# Side-chain swaps in a minibinder against a DUF985 domain-containing protein

The site on this DUF985 domain-containing protein poses a mixed chemical problem. Hydrophobic side chains lie among charged ones, and much of the surface is loop, including a stretch of alanine and glycine that offers little but backbone. A binder must cover the nonpolar surface while accommodating the polar groups around it. All structures and binding outcomes here are computed predictions, not experimental measurements.

Target sequence: MASSTEPAGIADSVPAAAKALIDRLGLEGHREGGFFRRVYESDAKIEGDLTPGAYAGGPRHVMTHIFFLLTRGQVSHLHKIASDELWHFYGGDPLTVVEADPKTGSVLETTIGREVAAPFHAVPAGKWFGARAEGEWSLVGCTVAPGFDFADFVLADRATAERELGAELAAHPAIAPLVPQ

Starting binder, 74 residues: MKDEIYDEFLELFRLIKNVKDAGEAEEYLVKLYKVFDELVEIGDDDEADYNNLKIKLEYLEDEVEKLIEKEAKQ

Co-folded model of the target and the binder:
């Protein structure tokens, strides 16, 4: 079972059902973790200066939407963006969105899924957040408004997490696994 | 000065995302590498700042490569 490269970025640990979804939906690997593809972006755009100090580098689509798939052993690493991000459960095992708030010192874990309290969670703009699949794989949609642009993306590595969150919060059991080494 | 150089980096980000011509995209990428090197040199050795700049650089490299490959097939 020596599939090493094609799907070149898909590890042998990825379940067969997830591999089928990746192929059918045309998902690509992501440095943040998981597999994704942008599937919708508004034709309408808003100017990047609607919020002072945010949205540098030009206008943004009113909204964007991706498919995002996360498998066991993968995480959406801790990151921050300038827009709200909505996480919609589509299928598979439940997925937990994790938010860290350095101002309150709190961690919020919200599990979305078919048989849990809600199939959806909204992460407000400016929060540090990430996610984990609770089982073998989870397929979600991520809607970002104003639309996602890598110009707004900030990834937390260990140094950033400790600086931005403080050592204790960065070491929190729900946060630490989301911080790239 | 660092803010101004970073604004130039973001402007190239915008230009590369909207470019349709592979030759023009390659020219933008050359300028992007120059601006990236400048940002790294004047940085305060913050590993997080470098890693985030590199993520953005790699994304733009991939976008330019996709455009070049698409044009070469035509």
């Amino acid at each position: 079972m020596a599939s090493s490269t094609e799907p070149a970025g898909i590890a042998d640990s990825v379940p067969a059902a997830a591999k089928a979804l990746i192929d059918r939906l045309g998902l690509e690997g992501h440095r943040e973790g998981g597999f994704f593809r942008r599937v919708y972006e508004s034709d309408a755009k808003i100017e990047g200066d609607l919020t002072p100090g945010a949205y540098a580098g030009g206008p943004r689509h009113v909204m964007t939407h991706i498919f995002f798939l996360l498998t066991r052993g993968q995480v959406s690493h801790l990151h921050k963006i300038a827009s709200d991000e909505l996480w919609h459960f589509y299928g598979g095992d439940p997925l937990t969105v994790v938010e860290a708030d350095p101002k309150t010192g709190s961690v919020l874990e919200t599990t979305i899924g078919r048989e849990v309290a809600a199939p959806f969670h909204a992460v407000p703009a400016g929060k540090w957040f990430g996610a984990r699949a609770e089982g073998e794989w989870s397929l979600v949609g991520c809607t970002v408004a104003p639309g996602f642009d890598f110009a707004d993306f900030v990834l937390a590595d260990r140094a950033t997490a400790e600086r931005e969150l403080g050592a204790e919060l960065a070491a929190h059991p729900a946060i630490a696994p989301l911080v790239p080494q | 000065m660092k803010d101004e150089i970073y604004d130039e980096f973001l402007e190239l980000f915008r230009l590369i995302k909207n470019v349709k011509d592979a030759g023009e995209a390659e020219e933008y990428l050359v300028k992007l590498y120059k601006v990236f090197d400048e940002l790294v040199e004047i940085g305060d050795d913050d590993e997080a700042d470098y890693n985030n700049l590199k993520i953005k650089l790699e994304y733009l490299e991939d976008e330019v490569e996709k455009l070049i490959e698409k044009e070469a097939k035509q």

The binder meets the target through helix 1, helix 3 and the loop leading into helix 3. Every swap is made in the binder, and each variant is compared with the parent sequence, meaning the best design up to that point.

## Lys56Arg and Lys66Arg

With Lys56Arg and Lys66Arg introduced, the predicted affinity falls. In the parent sequence, these helix 3 lysines both reach the target: Lys56 rests against Ala151 and hydrogen-bonds to the Phe153 backbone, while Lys66 forms a salt bridge with Glu28. The variant cannot be placed reliably. Arginine keeps the charge, so its larger, flatter tip may be the difficulty, though at which position is unclear. Neither swap is kept.

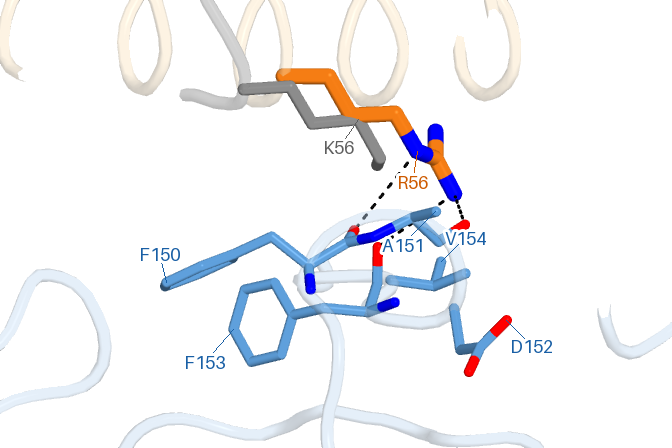
Lys56Arg near target Ala151 and Phe153, with the old side chain in gray, the new one in orange and target residues in blue. Throughout, dashed lines are the polar contacts of just the one model drawn; the description keeps to bonds found in a majority of the models.

## Phe13Trp and Asn52Gln

Phe13Trp with Asn52Gln registers a gain in predicted affinity. On helix 1, tryptophan covers target Phe150 and Ala151, as phenylalanine does. On helix 3, glutamine gives up asparagine's packing against target Leu155, but retains the Val154 contact and the hydrogen bond to the Leu155 backbone, and adds a hydrogen bond to Thr160. The broader ring, the longer amide or both may be responsible. Both enter the parent sequence.

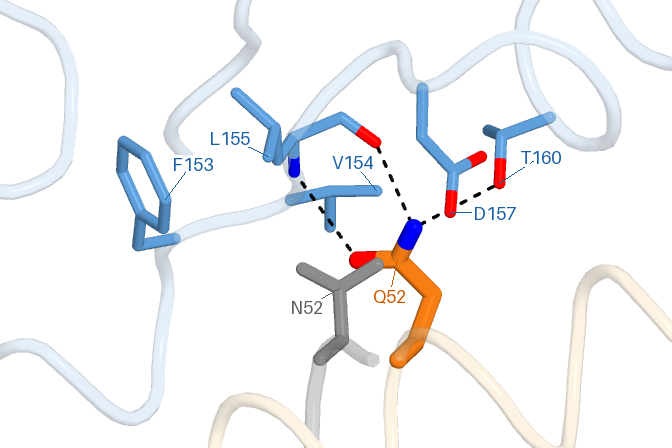
Asn52Gln beside target Val154, Leu155 and Thr160.

## Asp46Val

It would seem that Asp46Val leaves predicted affinity far lower. Asp46, in the loop before helix 3, forms a salt bridge with target Arg163. Valine has no charge to offer that arginine, and the modelled complex becomes uncertain, suggesting that the ion pair helps locate the binder. Aspartate stays.

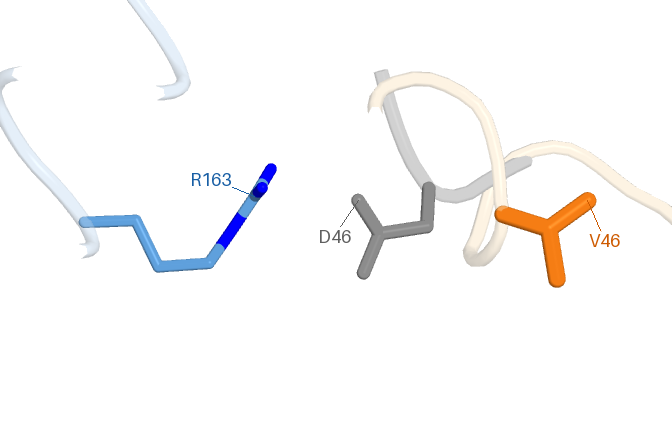
Asp46Val beside target Arg163.

## Ile55Leu

With Ile55Leu in place, the computed affinity rises. Ile55, on helix 3, lies against target Phe150 and Leu155; leucine keeps these contacts and also reaches Phe153. The two side chains are isomers, so moving the branch point farther from the backbone probably gives a closer fit to this hydrophobic cluster. Leu55 is carried forward.

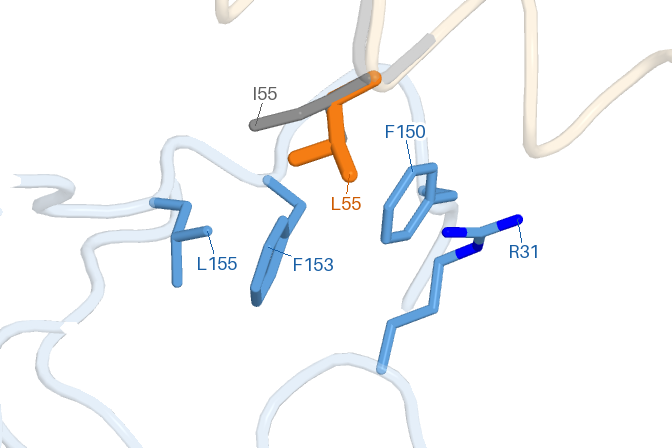
Ile55Leu among target Phe150, Phe153 and Leu155.

## Ala48Tyr

Ala48Tyr shows a large drop in predicted affinity. Near the start of helix 3, Ala48 sits against Ala159, Thr160 and Arg163 of a target helix. With tyrosine, no dependable binding arrangement emerges. A space suited to a methyl group probably cannot take a phenol ring without forcing the helices apart. Alanine is retained.

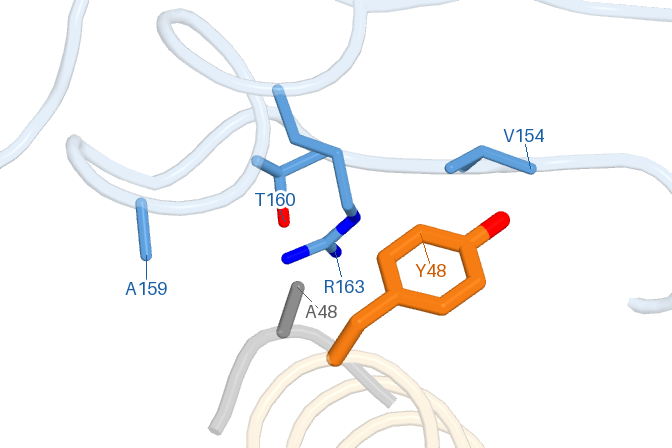
Ala48Tyr facing target Ala159, Thr160 and Arg163.

## Leu55Ala

Leu55Ala appears to leave the modelled affinity much lower. Where leucine engages target Phe150, Phe153 and Leu155, alanine only grazes Phe150. Together with the isoleucine comparison, this suggests that the cluster needs both enough nonpolar volume and a suitable shape. The parent sequence keeps leucine.

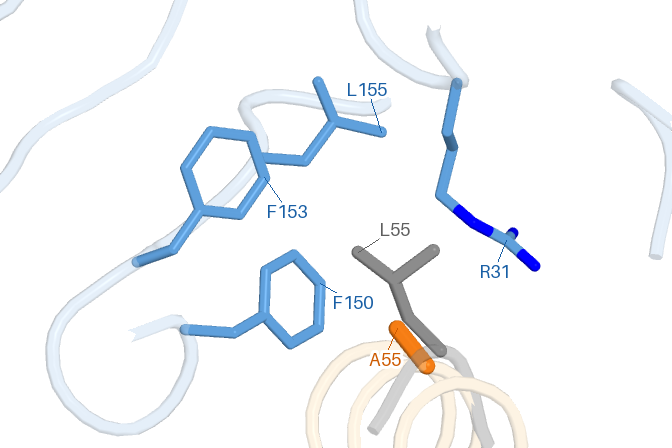
Leu55Ala among target Phe150, Phe153 and Leu155.

## Gln52Ala

With Gln52Ala introduced, the predicted affinity falls sharply. Gln52 contacts target Val154 and hydrogen-bonds to Thr160 and the Leu155 backbone. Alanine has neither the reach nor the amide, and the binder's placement becomes unreliable. Glutamine stays, and evidently matters here, although this does not show how much it contributes over asparagine.

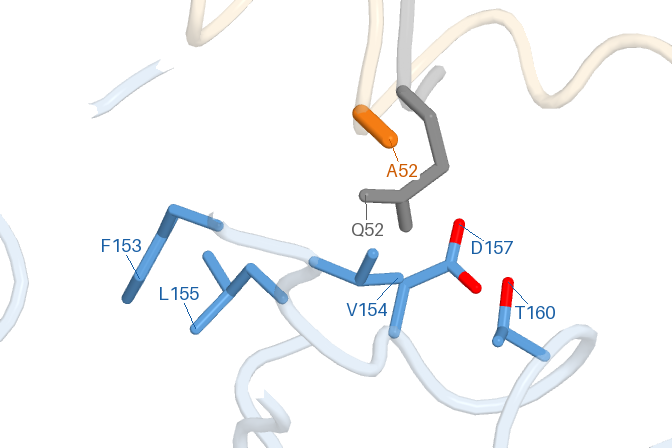
Gln52Ala beside target Val154, Leu155 and Thr160.

## Arg14Ala

Arg14Ala registers a decline in computed affinity. Arg14, on helix 1, lies against target Gly57, whereas alanine only brushes Gly57 and Gly58. Glycine has no side chain to extend toward the binder, so a lone methyl group may be too short to cover this loop. The swap is dropped.

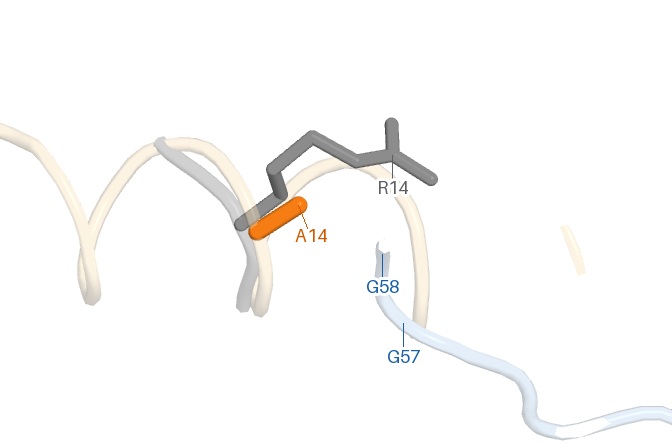
Arg14Ala beside target Gly57 and Gly58.

## Arg14Val

It would seem that Arg14Val leaves predicted affinity about where it is. Valine preserves arginine's contact with target Gly57. Since valine serves and alanine falls short, the position appears to need some bulk rather than a positive charge. With no gain, Arg14 remains.

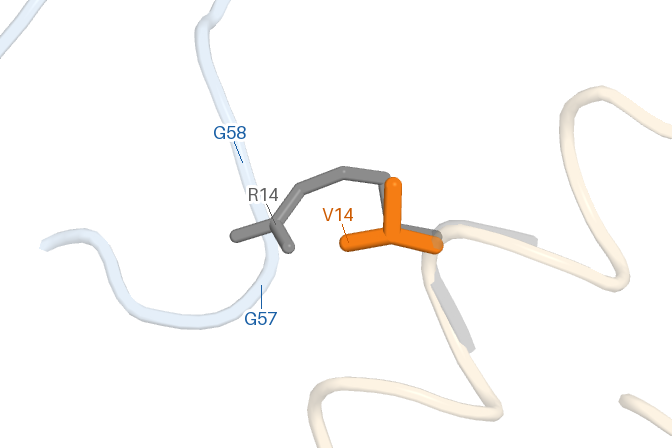
Arg14Val beside target Gly57 and Gly58.

## Asp46Trp

With Asp46Trp introduced, the expected affinity falls steeply. The salt bridge from this loop position to target Arg163 is no longer possible, and the complex is poorly defined. An indole can stack on arginine in principle, but nothing here indicates that it does. Valine and tryptophan differ greatly in size, so their shared lack of a carboxylate is the simplest explanation. Asp46 is kept.

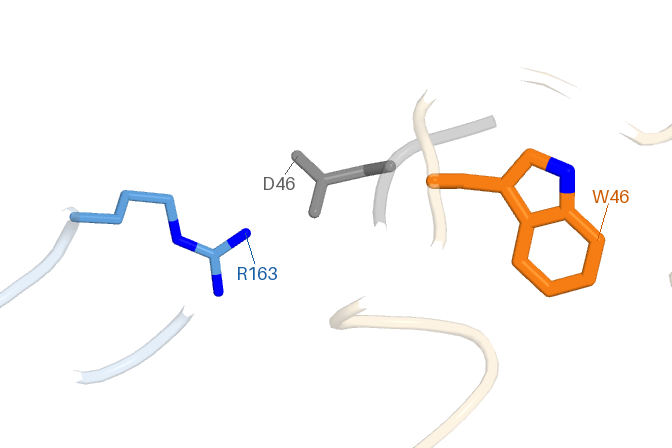
Asp46Trp beside target Arg163.

## Leu10Phe

Leu10Phe shows a large gain in predicted affinity. In the parent sequence, Leu10 on helix 1 contacts only target Ala56; phenylalanine extends to Gly57 and Ala151 as well. Nearby, binder Trp13 gains contact with Gly57 and Arg14 with Gly58. A flat ring plausibly suits this surface of methyl groups and backbone, and may seat the whole helix more closely. Phe10 joins the parent sequence.

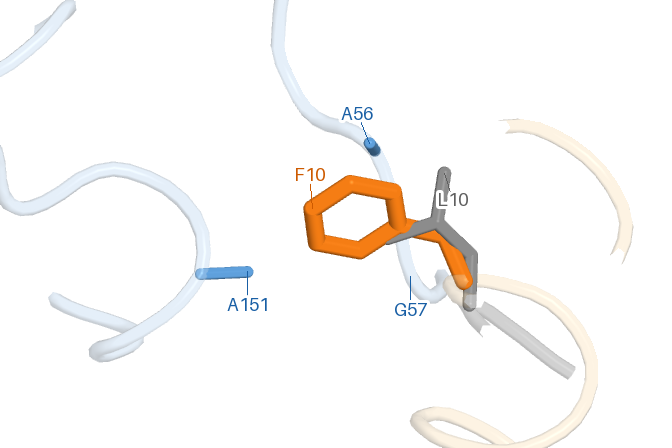
Leu10Phe against target Ala56, Gly57 and Ala151.

## Asp44Lys and Glu69Ala

Asp44Lys with Glu69Ala seems to leave the computed affinity essentially unchanged. Neither the loop position 44 nor position 69 on helix 3 engages the target consistently, before or after. Binder Asp49 loses its salt bridge to target Arg163 without evident cost, so that pairing may matter less than the one from Asp46. The swaps are not adopted.

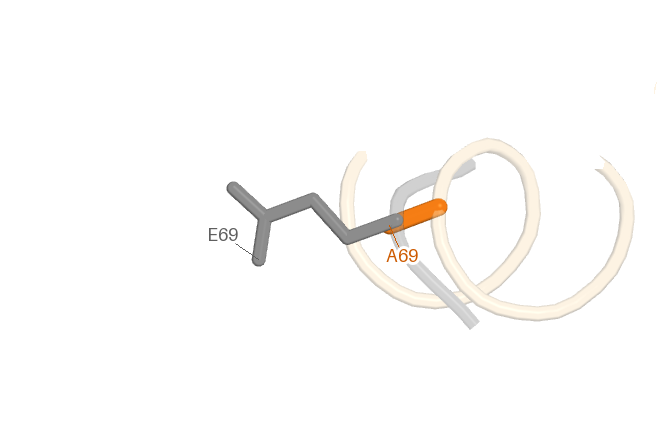
Glu69Ala, with no target residue close enough to draw.

## Gln52Pro and Glu58Asp

With Gln52Pro and Glu58Asp introduced, the predicted affinity falls markedly. In the parent sequence, Gln52 hydrogen-bonds to target Leu155 and Thr160, and Glu58, farther along helix 3, touches Met1. The variant has no trustworthy placement. Proline removes the side-chain amide and tends to disrupt helices, making it the likelier cause given the alanine result, but the shorter acid at 58 is not tested alone. Both are discarded.

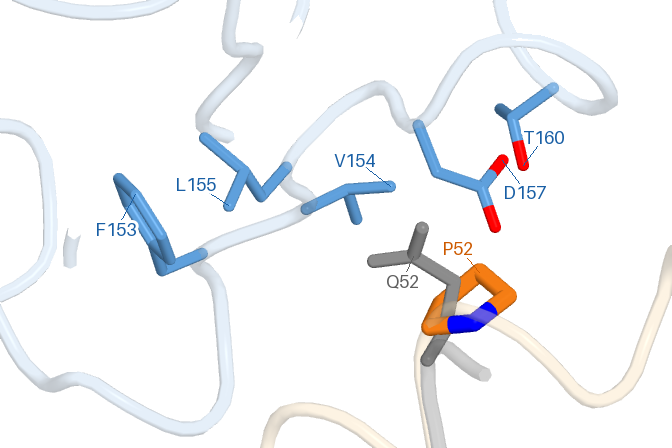
Gln52Pro beside target Val154, Leu155 and Thr160.

## Leu12Ile and Lys31Arg

Leu12Ile with Lys31Arg registers no clear change in predicted affinity. These conservative swaps, on helices 1 and 2 respectively, make no lasting contact with the target in either form. Elsewhere, binder Lys56 gains contact with target Phe150 and binder Glu58 pairs with target Arg31, without apparent benefit. The parent sequence stands.

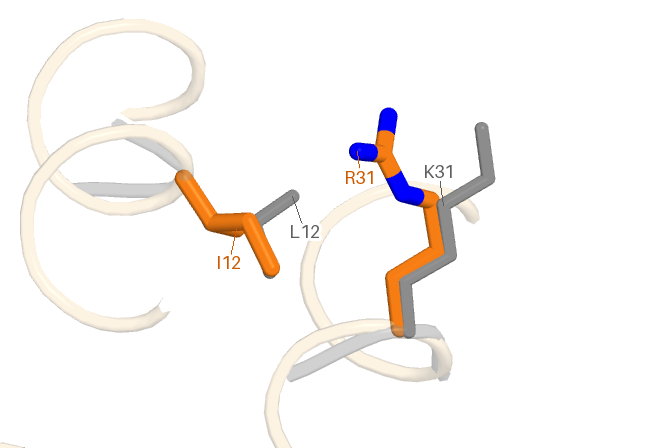
Leu12Ile and Lys31Arg, with no target residue close enough to draw.

## Glu47Arg

It would seem that Glu47Arg leaves predicted affinity far lower. Glu47, at the start of helix 3, rests on target Ala159, whereas arginine finds no stable partner. Binder Ala48 also loses Ala159, and Gln52 its hydrogen bond to Thr160. Glu47 lies near target Asp157 in the starting design, so charge reversal might look attractive. Instead, this end of the helix seems to loosen, perhaps because a positive charge is unfavorable at a helix's amino terminus or near target Arg163. Glutamate stays.

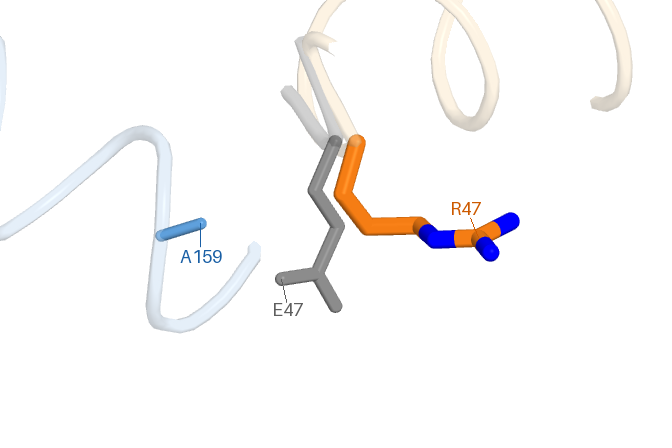
Glu47Arg beside target Ala159.

## Phe10Met and Lys56Phe

With Phe10Met and Lys56Phe introduced, the modelled affinity falls a long way. Methionine replaces the ring spanning target Ala56, Gly57 and Ala151 with a flexible chain. Phenylalanine at 56 lacks the amino group with which lysine can hydrogen-bond to the Phe153 backbone. The binder's position is left uncertain, and either swap could account for that. Neither is kept.

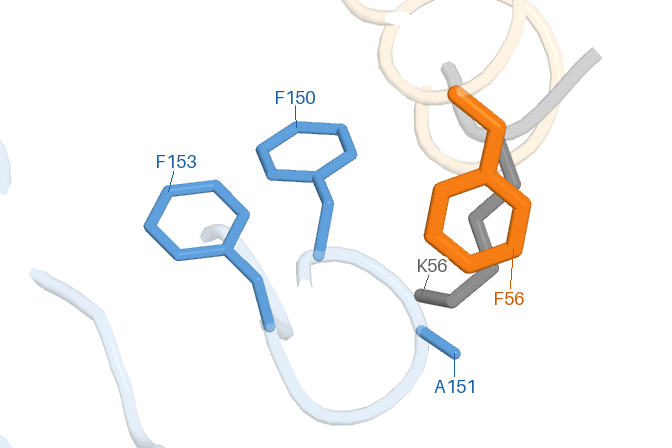
Lys56Phe near target Phe150, Ala151 and Phe153.

## Lys34Gly

Lys34Gly shows little change in predicted affinity. Position 34, on helix 2, has no persistent target contact as either residue, which probably explains the tolerance. Glycine generally destabilizes helices, so this result says little about the robustness of the fold. Lysine remains.

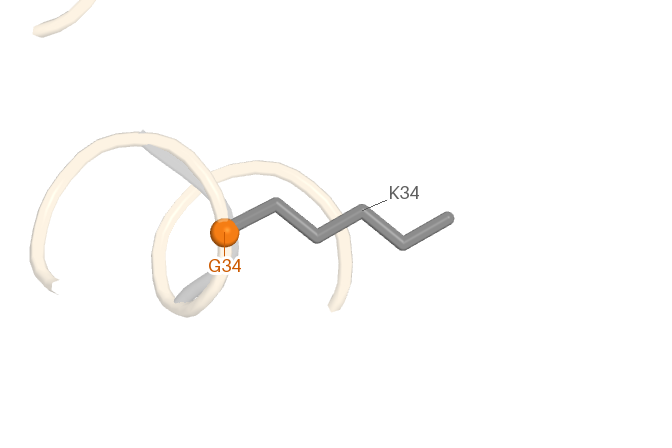
Lys34Gly, with no target residue close enough to draw.

## Trp13Arg and Asn51Tyr

Trp13Arg with Asn51Tyr appears to leave the computed affinity much lower. In the parent sequence, Trp13 covers target Gly57, Phe150 and Ala151 and hydrogen-bonds to Asp149, while Asn51 on helix 3 hydrogen-bonds to Asp157. The variant yields no reliable complex. Arginine may be a poor cover for the nonpolar patch, and tyrosine may be too large to replace the short amide, but their effects cannot be separated. Both are set aside.

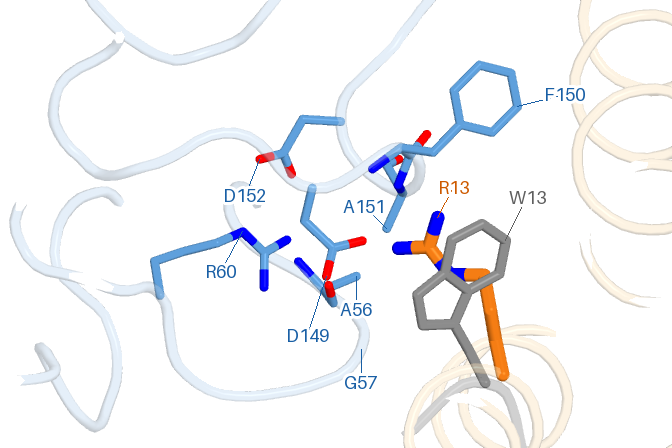
Trp13Arg, overlaid on the parent sequence's pose, near target Gly57, Asp149, Phe150 and Ala151.

## The resulting design

The best design carries Leu10Phe, Phe13Trp, Asn52Gln and Ile55Leu. Its predicted affinity is far above that of the starting binder, and its interface is modelled with confidence.

Final sequence: MKDEIYDEFFELWRLIKNVKDAGEAEEYLVKLYKVFDELVEIGDDDEADYNQLKLKLEYLEDEVEKLIEKEAKQ

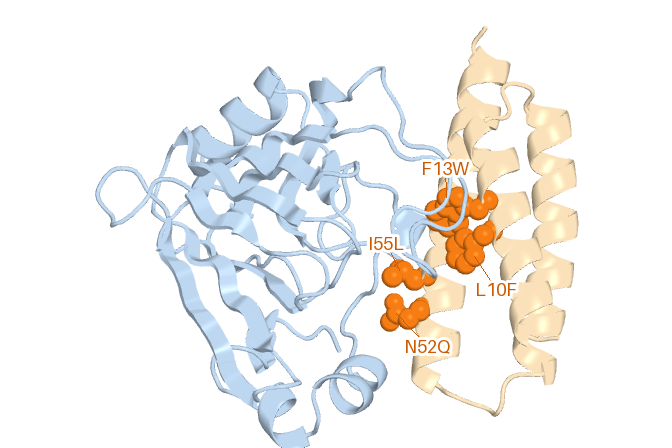
The whole final complex, with the target in pale blue, the binder in pale orange and side chains that differ from the start as orange spheres.

## What this target wants from a binder

On helix 1, the predictions favor broad aromatic surfaces over the target's Ala56–Gly58 loop and Phe150–Ala151. Phenylalanine at binder position 10 gives the largest improvement. Tryptophan at 13 combines packing with a hydrogen bond to target Asp149, although its contribution is never isolated. Position 14 appears to need more than a methyl group, with valine and arginine serving about equally.

On helix 3, they favor leucine at 55 against target Phe150, Phe153 and Leu155, glutamine at 52 to bridge the Leu155 backbone and Thr160, and a small residue at 48. Aspartate at 46 is preferred opposite target Arg163, and glutamate over arginine at 47. Asn51 and Lys56 supply hydrogen bonds to target Asp157 and the Phe153 backbone and seem worth keeping, though each is changed only alongside another residue.

The predictions argue against hydrophobic replacements at 46, a bulky ring at 48, charge reversal at 47, and trimming 14, 52 or 55 to alanine. The swaps tried away from the interface, at 12, 31, 34, 44 and 69, offer no predicted benefit. The favored binder fits nonpolar side chains closely to the target's hydrophobic surface while preserving the polar contacts around it.